# Fitting a minibinder to a Rhodococcus DUF4247 protein

How do you grip a surface where so many residues offer only backbone? This site on a DUF4247 domain-containing protein from Rhodococcus mixes glycines and small polar side chains with a few greasy groups and two opposite charges.

Target sequence: MIGAALLATPACGSQARDHIADTYEYRGTSGDIDTYYSPDPVGTTVSRIVAEDEPAARQADGGNEYLRYDDDIVTVGAAPEGGSTITVEDLDGRYSSGGFVFLGPGFTPGSPAAGNPAGGSGSAK

Starting binder, 92 residues: SFYDIELSKKDYKKLDKILKKFDPNNYSDEELEKYEKKVFKIIKKYMDEDYELVDAFAGFLIQFVYKSKKGKYLAFLYNKEYGPRLRKQDEN

Predicted starting complex, target first:
Amino acid sequence: MIGAALLATPACGSQARDHIADTYEYRGTSGDIDTYYSPDPVGTTVSRIVAEDEPAARQADGGNEYLRYDDDIVTVGAAPEGGSTITVEDLDGRYSSGGFVFLGPGFTPGSPAAGNPAGGSGSAK
Amino acid sequence: SFYDIELSKKDYKKLDKILKKFDPNNYSDEELEKYEKKVFKIIKKYMDEDYELVDAFAGFLIQFVYKSKKGKYLAFLYNKEYGPRLRKQDEN
């Protein structure tokens, strides 16, 4: 375990966070929220992200798509210039304060991780 | 689960007029607080108990999330495309 801190550094975030950072144009960080750009429409952008990493919960609302992962929440909405804006933020910020509860089950603080039982987690804290 | 509370036409228009002036991409905390207070004065009539603000944020949406002492949530949401919306956690 321990020597595991020396042998394996748990990644903060999910495979989706890493995929987004590797795939889409970085646009900046404000607070704990990273912003990226996709030239594709919202639906297409979401489909590509989901194909790479299936979220624990998914909900559409107000023209935006919300993808909740073990350690992150990803939001995709229309960009003003066309295409899509993607934001990534971990669950320790606004999520833990209830900022996404209006989306329903799966977006309330303490919702189950994506197929990850307690104690055997793929998300390290 | 959550359901939409129907805003009166008067309240809908008033909320839209207020919030279309707000820039969700460039604002101070003080500015967001001022707008939250304006919105609260209008939406409090739809609250069936005392609610406390637990989140105020603007980005894809302008949003104010409230929580009652019984632990039930009420969320006010706005963007220009979909307008003002008020969503309440199911009591049952």

Every structure and outcome here is computed, not measured in a lab. Each variant carries substitutions in the binder and is compared with the template, the best design so far.

## Asparagine in place of Asp55

Q: Binder Asp55 rests against target Gly99. Might the asparagine variant be expected to bind more poorly?

A: No; predicted binding is similar, and the template stays. Asn55 adds a hydrogen bond to target Ser97, while binder Ala75 loses target Phe102. The charge at 55 seems dispensable.

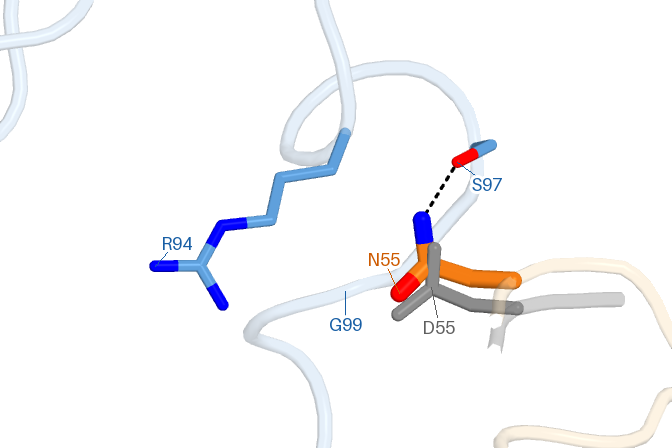
Position 55 near target Arg94, Ser97 and Gly99, with the old aspartate gray, the new asparagine orange and the target blue. Only one of the repeated predictions is pictured each time, with dashes for its possible hydrogen bonds; the description keeps to bonds found in a majority of the models.

## Leucine in place of Phe60, tryptophan in place of Gln63

Q: Phe60, in a binder loop, covers target Asn64, Thr75, Val76, Gly77, Thr85 and Thr87. Gln63 hydrogen-bonds to target Gly99's backbone. Is binding better after these substitutions?

A: It is predicted to be worse. Leu60 covers less, and Trp63 trades the hydrogen bond for packing on target Arg94, Gly99, Phe100 and Phe102. Either could be responsible.

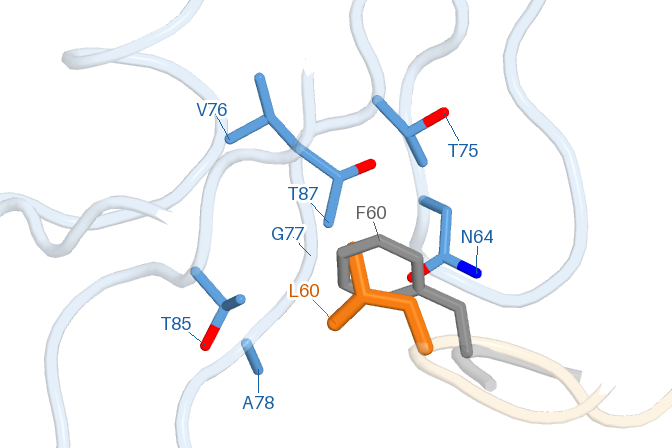
Leucine in place of Phe60, near target Thr75, Gly77 and Thr85.

## Asparagine in place of Tyr73, tyrosine in place of Arg85

Q: Tyr73 touches target Val101, and Arg85 forms a salt bridge with target Asp61. Would you expect this pair to help the binder engage?

A: No, it should hinder engagement severely. Both partners stay in contact, but the salt bridge becomes a neutral hydrogen bond, and asparagine offers valine little greasy surface. Both changes may matter.

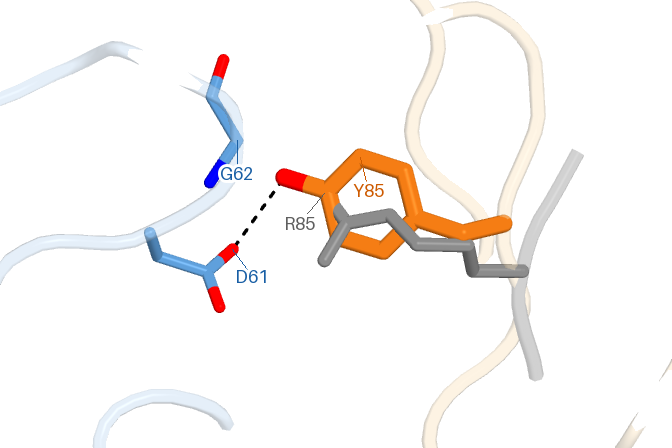
Tyrosine in place of Arg85, near target Asp61 and Gly62.

## Phenylalanine in place of Leu77

Q: Leu77, on a binder strand, presses against target Phe102. Is a ring here worth it?

A: Probably not; predicted binding falls sharply. No reliable pose emerges, so crowding by the larger ring is only a guess.

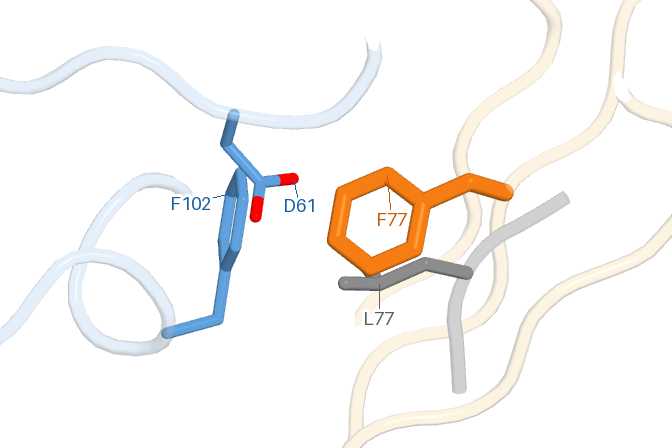
Phenylalanine in place of Leu77, with target Asp61 and Phe102.

## Glutamate in place of Phe57

Q: Phe57 lies against target Ile33 and Arg94. Might the glutamate variant be expected to bind more poorly?

A: Yes, much poorer binding is expected. Glu57 touches the arginine without forming a salt bridge and loses Ile33. The ring probably supplies a broad nonpolar face that a carboxylate cannot.

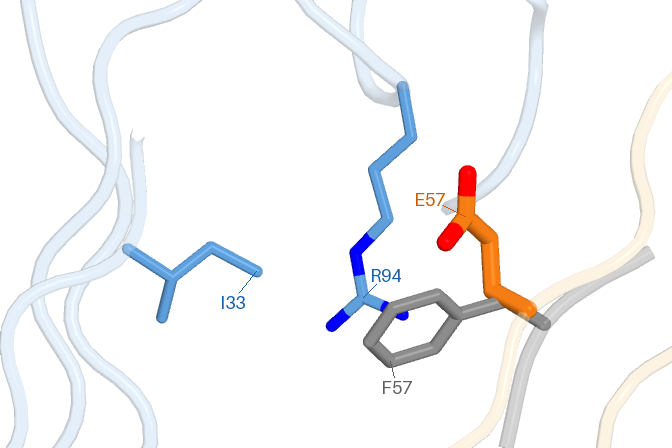
Glutamate in place of Phe57, near target Ile33 and Arg94.

## Glutamate in place of Gln63, histidine in place of Arg85

Q: These residues bond to the target's Gly99 backbone and Asp61, respectively. Is binding better afterward, or not?

A: The prediction is worse. Glu63 gains a salt bridge to target Arg94, but His85 holds nothing steadily, and binder Ala75 and Arg87 lose target Phe102. The new charge pair apparently cannot cover those losses.

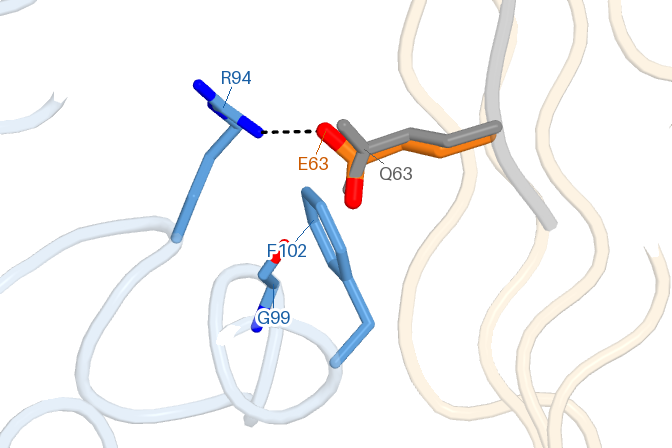
Glutamate in place of Gln63, near target Arg94, Gly99 and Phe102.

## Tyrosine in place of Leu61

Q: The binder's Leu61 leans on target Phe102. Would you expect tyrosine to help?

A: No, predicted engagement is about the same, so the template stands. Tyr61 hydrogen-bonds to target Arg94 instead, while binder Gln63 picks up Phe102, perhaps evening the trade.

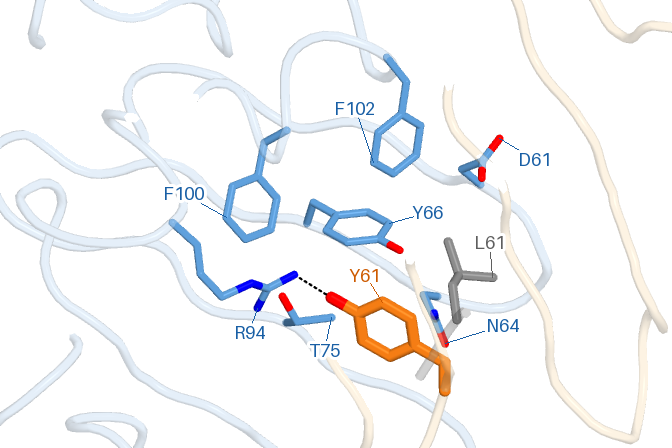
Tyrosine in place of Leu61, near target Tyr66, Arg94 and Phe102.

## Tyrosine in place of Phe60, tryptophan in place of Gln63

Q: Phe60 covers the target's threonine-rich strands, and Gln63 bonds to target Gly99. Are two larger side chains worth it?

A: Probably not; a steep drop in binding is predicted, with no dependable pose. Leu60 alongside the same tryptophan fares less badly, suggesting that tyrosine fits poorly in this pairing.

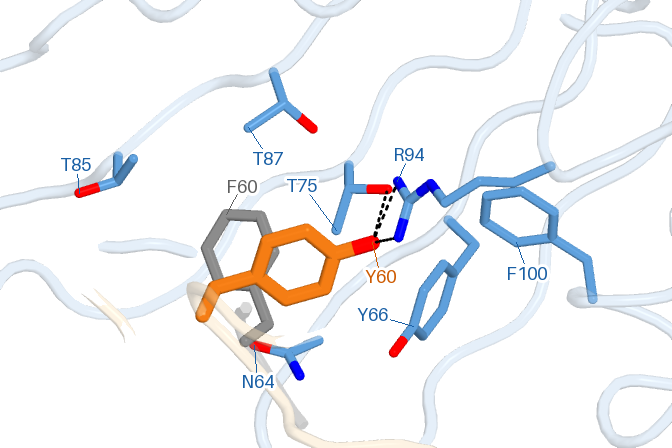
Tyrosine in place of Phe60, with target Asn64, Thr75 and Thr85.

## Glutamate in place of Asp55, valine in place of Leu77

Q: Asp55 meets target Gly99, and Leu77 meets target Phe102. Might this variant be expected to bind more poorly?

A: Yes, poorer binding is expected. Glu55 shifts to target Arg94 and Ser97, while Val77 keeps Phe102. The shorter valine may fit less snugly, though neither change is tested alone.

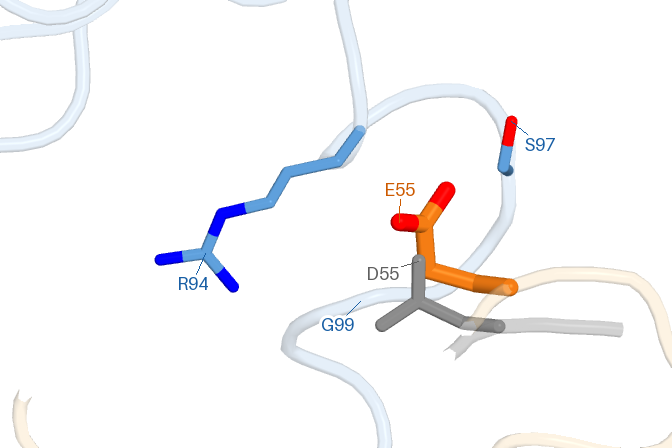
Glutamate in place of Asp55, near target Arg94, Ser97 and Gly99.

## Isoleucine in place of Val54, serine in place of Gln63

Q: Val54 grazes target Ser97, and Gln63 bonds to target Gly99's backbone. Is binding better after these substitutions?

A: Better, yes, as modelled, and this becomes the template. Ile54 brushes target Ser97 and Gly98, Ser63 just reaches target Arg94, and binder Val65 settles on Gly99. Poorer variants gain that valine contact too, so the contacts leave the improvement unexplained.

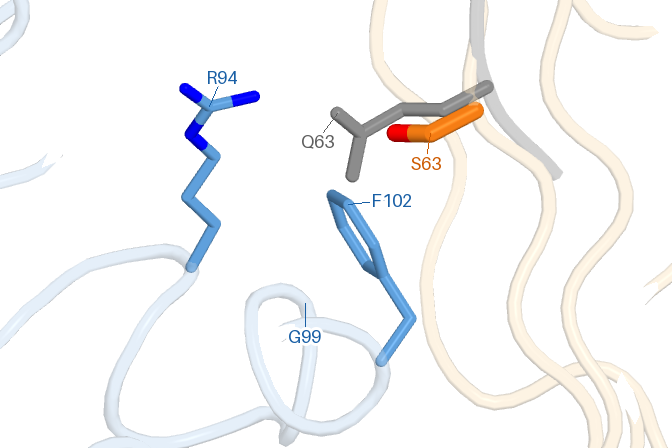
Serine in place of Gln63, near target Arg94, Gly99 and Phe102.

## Lysine in place of Arg87

Q: In the new template, Arg87 forms a salt bridge with target Asp61 and hydrogen-bonds to target Phe102's backbone. Would you expect lysine to help?

A: Yes, it should help, and it is carried forward. Lys87 only skims Asp61, so the contacts do not account for the gain, but arginine's bonds appear unnecessary.

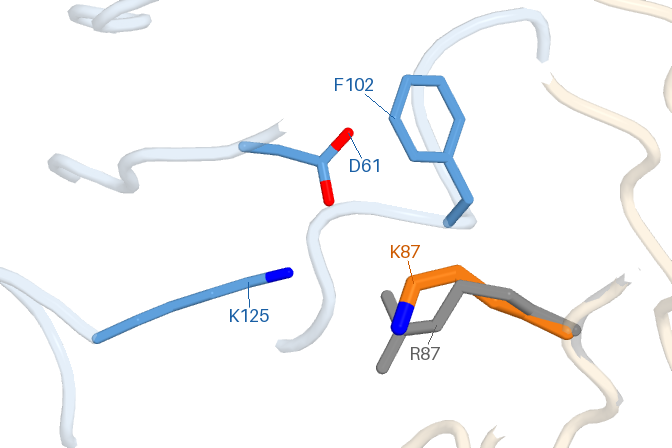
Lysine in place of Arg87, with target Asp61, Phe102 and Lys125.

## Leucine in place of Phe57, isoleucine in place of Asn79

Q: Phe57 contacts target Ile33 and Arg94, while Asn79 hydrogen-bonds to target Gly62's backbone. Are two aliphatic side chains worth it?

A: Probably not; predicted binding plunges, and no trustworthy pose appears. Leucine lacks a flat ring and isoleucine's side chain cannot hydrogen-bond, so either could be the cause.

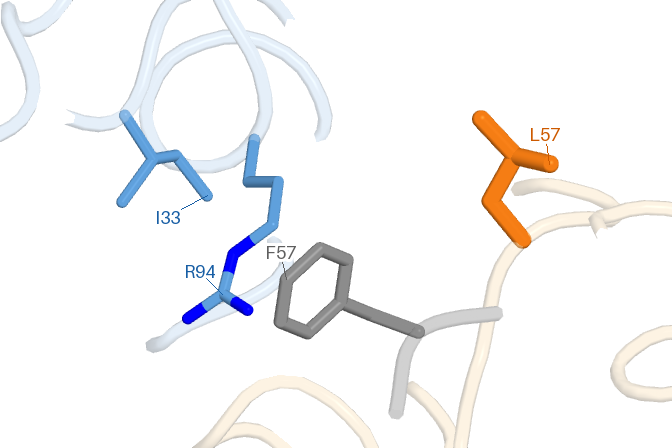
Leucine in place of Phe57, overlaid on the template's pose beside target Ile33 and Arg94.

## Methionine in place of Phe2, lysine in place of Leu77

Q: Phe2 touches target Val101 and Phe102, and Leu77 shares the latter. Might this variant be expected to bind more poorly?

A: Yes, far poorer binding is expected. Met2 loses Val101. Lys77 keeps Phe102 and pairs with target Asp61, while binder Arg85 loses that salt bridge. A charge may be unwelcome in this greasy cluster.

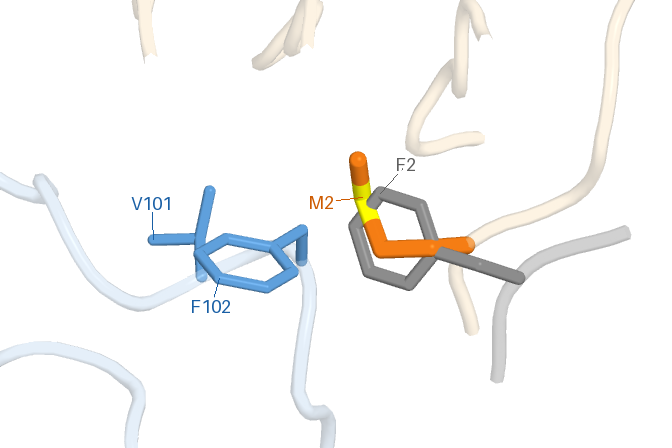
Methionine in place of Phe2, near target Val101 and Phe102.

## Threonine in place of Asp55, asparagine in place of Phe57

Q: Asp55 now touches target Ser97 and Gly99, and Phe57 spans target Ile33 and Arg94. Is binding better afterward?

A: It is predicted to be much worse. Thr55 keeps both partners, but Asn57 loses Ile33. That echoes the glutamate variant at 57 and points toward the missing ring.

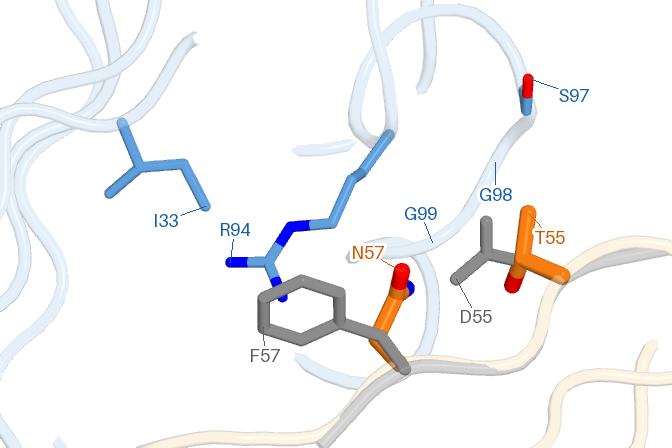
Threonine in place of Asp55 and asparagine in place of Phe57, near target Ile33, Arg94 and Gly99.

## Aspartate in place of Phe60, alanine in place of Tyr73

Q: Phe60 covers the patch around target Gly77, and Tyr73 meets target Val101. Would you expect these smaller residues to help?

A: No, they should hinder engagement. Asp60 barely reaches target Asn64 and Thr85, and Ala73 scarcely meets Val101. Lost packing at either position is a plausible cause.

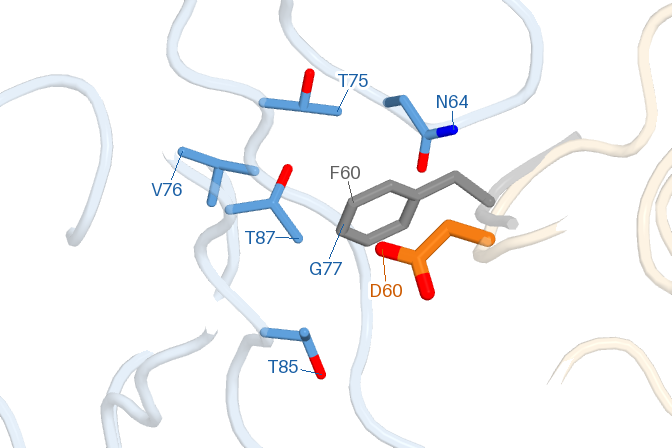
Aspartate in place of Phe60, near target Asn64, Gly77 and Thr85.

## Leucine in place of Phe2, asparagine in place of Leu61

Q: Both binder residues touch target Phe102, and Phe2 also reaches target Val101. Is this pair of substitutions worth it?

A: Probably not; binding is predicted to fall. Leu2 trades Val101 for target Leu103, and Asn61 leaves Phe102 to hydrogen-bond with target Tyr66. Binder Lys87 gains a salt bridge to target Asp61, apparently too little to offset thinner nonpolar cover.

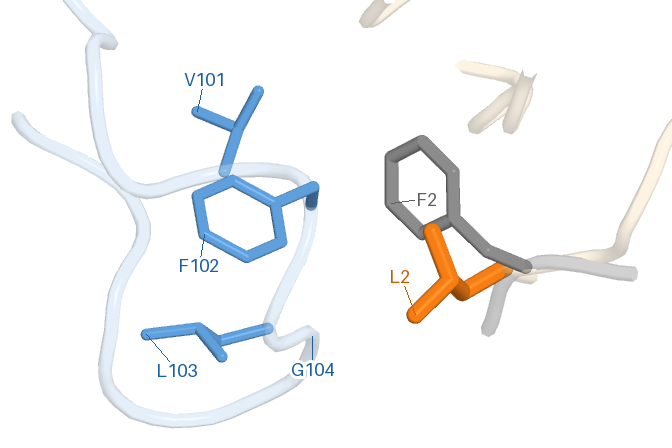
Leucine in place of Phe2, near target Val101, Phe102 and Leu103.

## Methionine in place of both Ile54 and Phe60

Q: Ile54 brushes target Ser97 and Gly98, while Phe60 spreads across the target's strands. Might this variant be expected to bind more poorly?

A: No; it should bind better, and it becomes the template. Met54 grazes Ser97, and Met60 lies on target Thr75, Gly77, Thr85 and Thr87, giving up Asn64 and Val76. Its flexible chain may follow this surface well, though the credit could belong to either methionine.

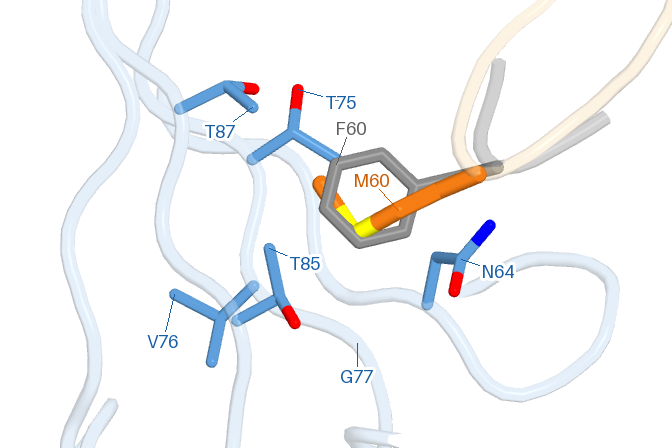
Methionine in place of Phe60, near target Thr75, Gly77, Thr85 and Thr87.

## The resulting design

This last variant is the best overall. It carries Met54, Met60, Ser63 and Lys87, and is predicted to bind far better than the start, with a confidently modelled interface.

Final sequence: SFYDIELSKKDYKKLDKILKKFDPNNYSDEELEKYEKKVFKIIKKYMDEDYELMDAFAGMLISFVYKSKKGKYLAFLYNKEYGPRLKKQDEN

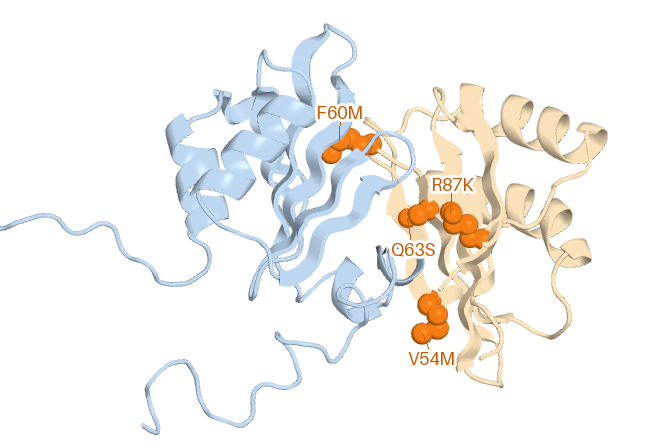
The final complex, target pale blue and binder pale orange, with changed side chains as orange spheres.

## What this target wants

The predictions favor nonpolar cover for target Val101 and Phe102, supplied by binder Phe2, Leu61, Tyr73, Ala75 and Leu77. They favor keeping leucine at 77 and phenylalanine at 57, opposite target Ile33 and Arg94. Over the target's threonines, binder position 60 does well with methionine, at least alongside Met54.

The favored design also keeps binder Arg85 paired with target Asp61, and Asn79 and Tyr82 against target Gly62, with Asp55 and Val65 on target Gly99. Serine at binder position 63 and lysine at 87 suffice despite making little contact.

The predictions argue against an extra ring at 77, tryptophan at 63 in either pairing tried, and trading nonpolar packing for charge. Here, a new hydrogen bond or salt bridge is no guarantee of better predicted binding.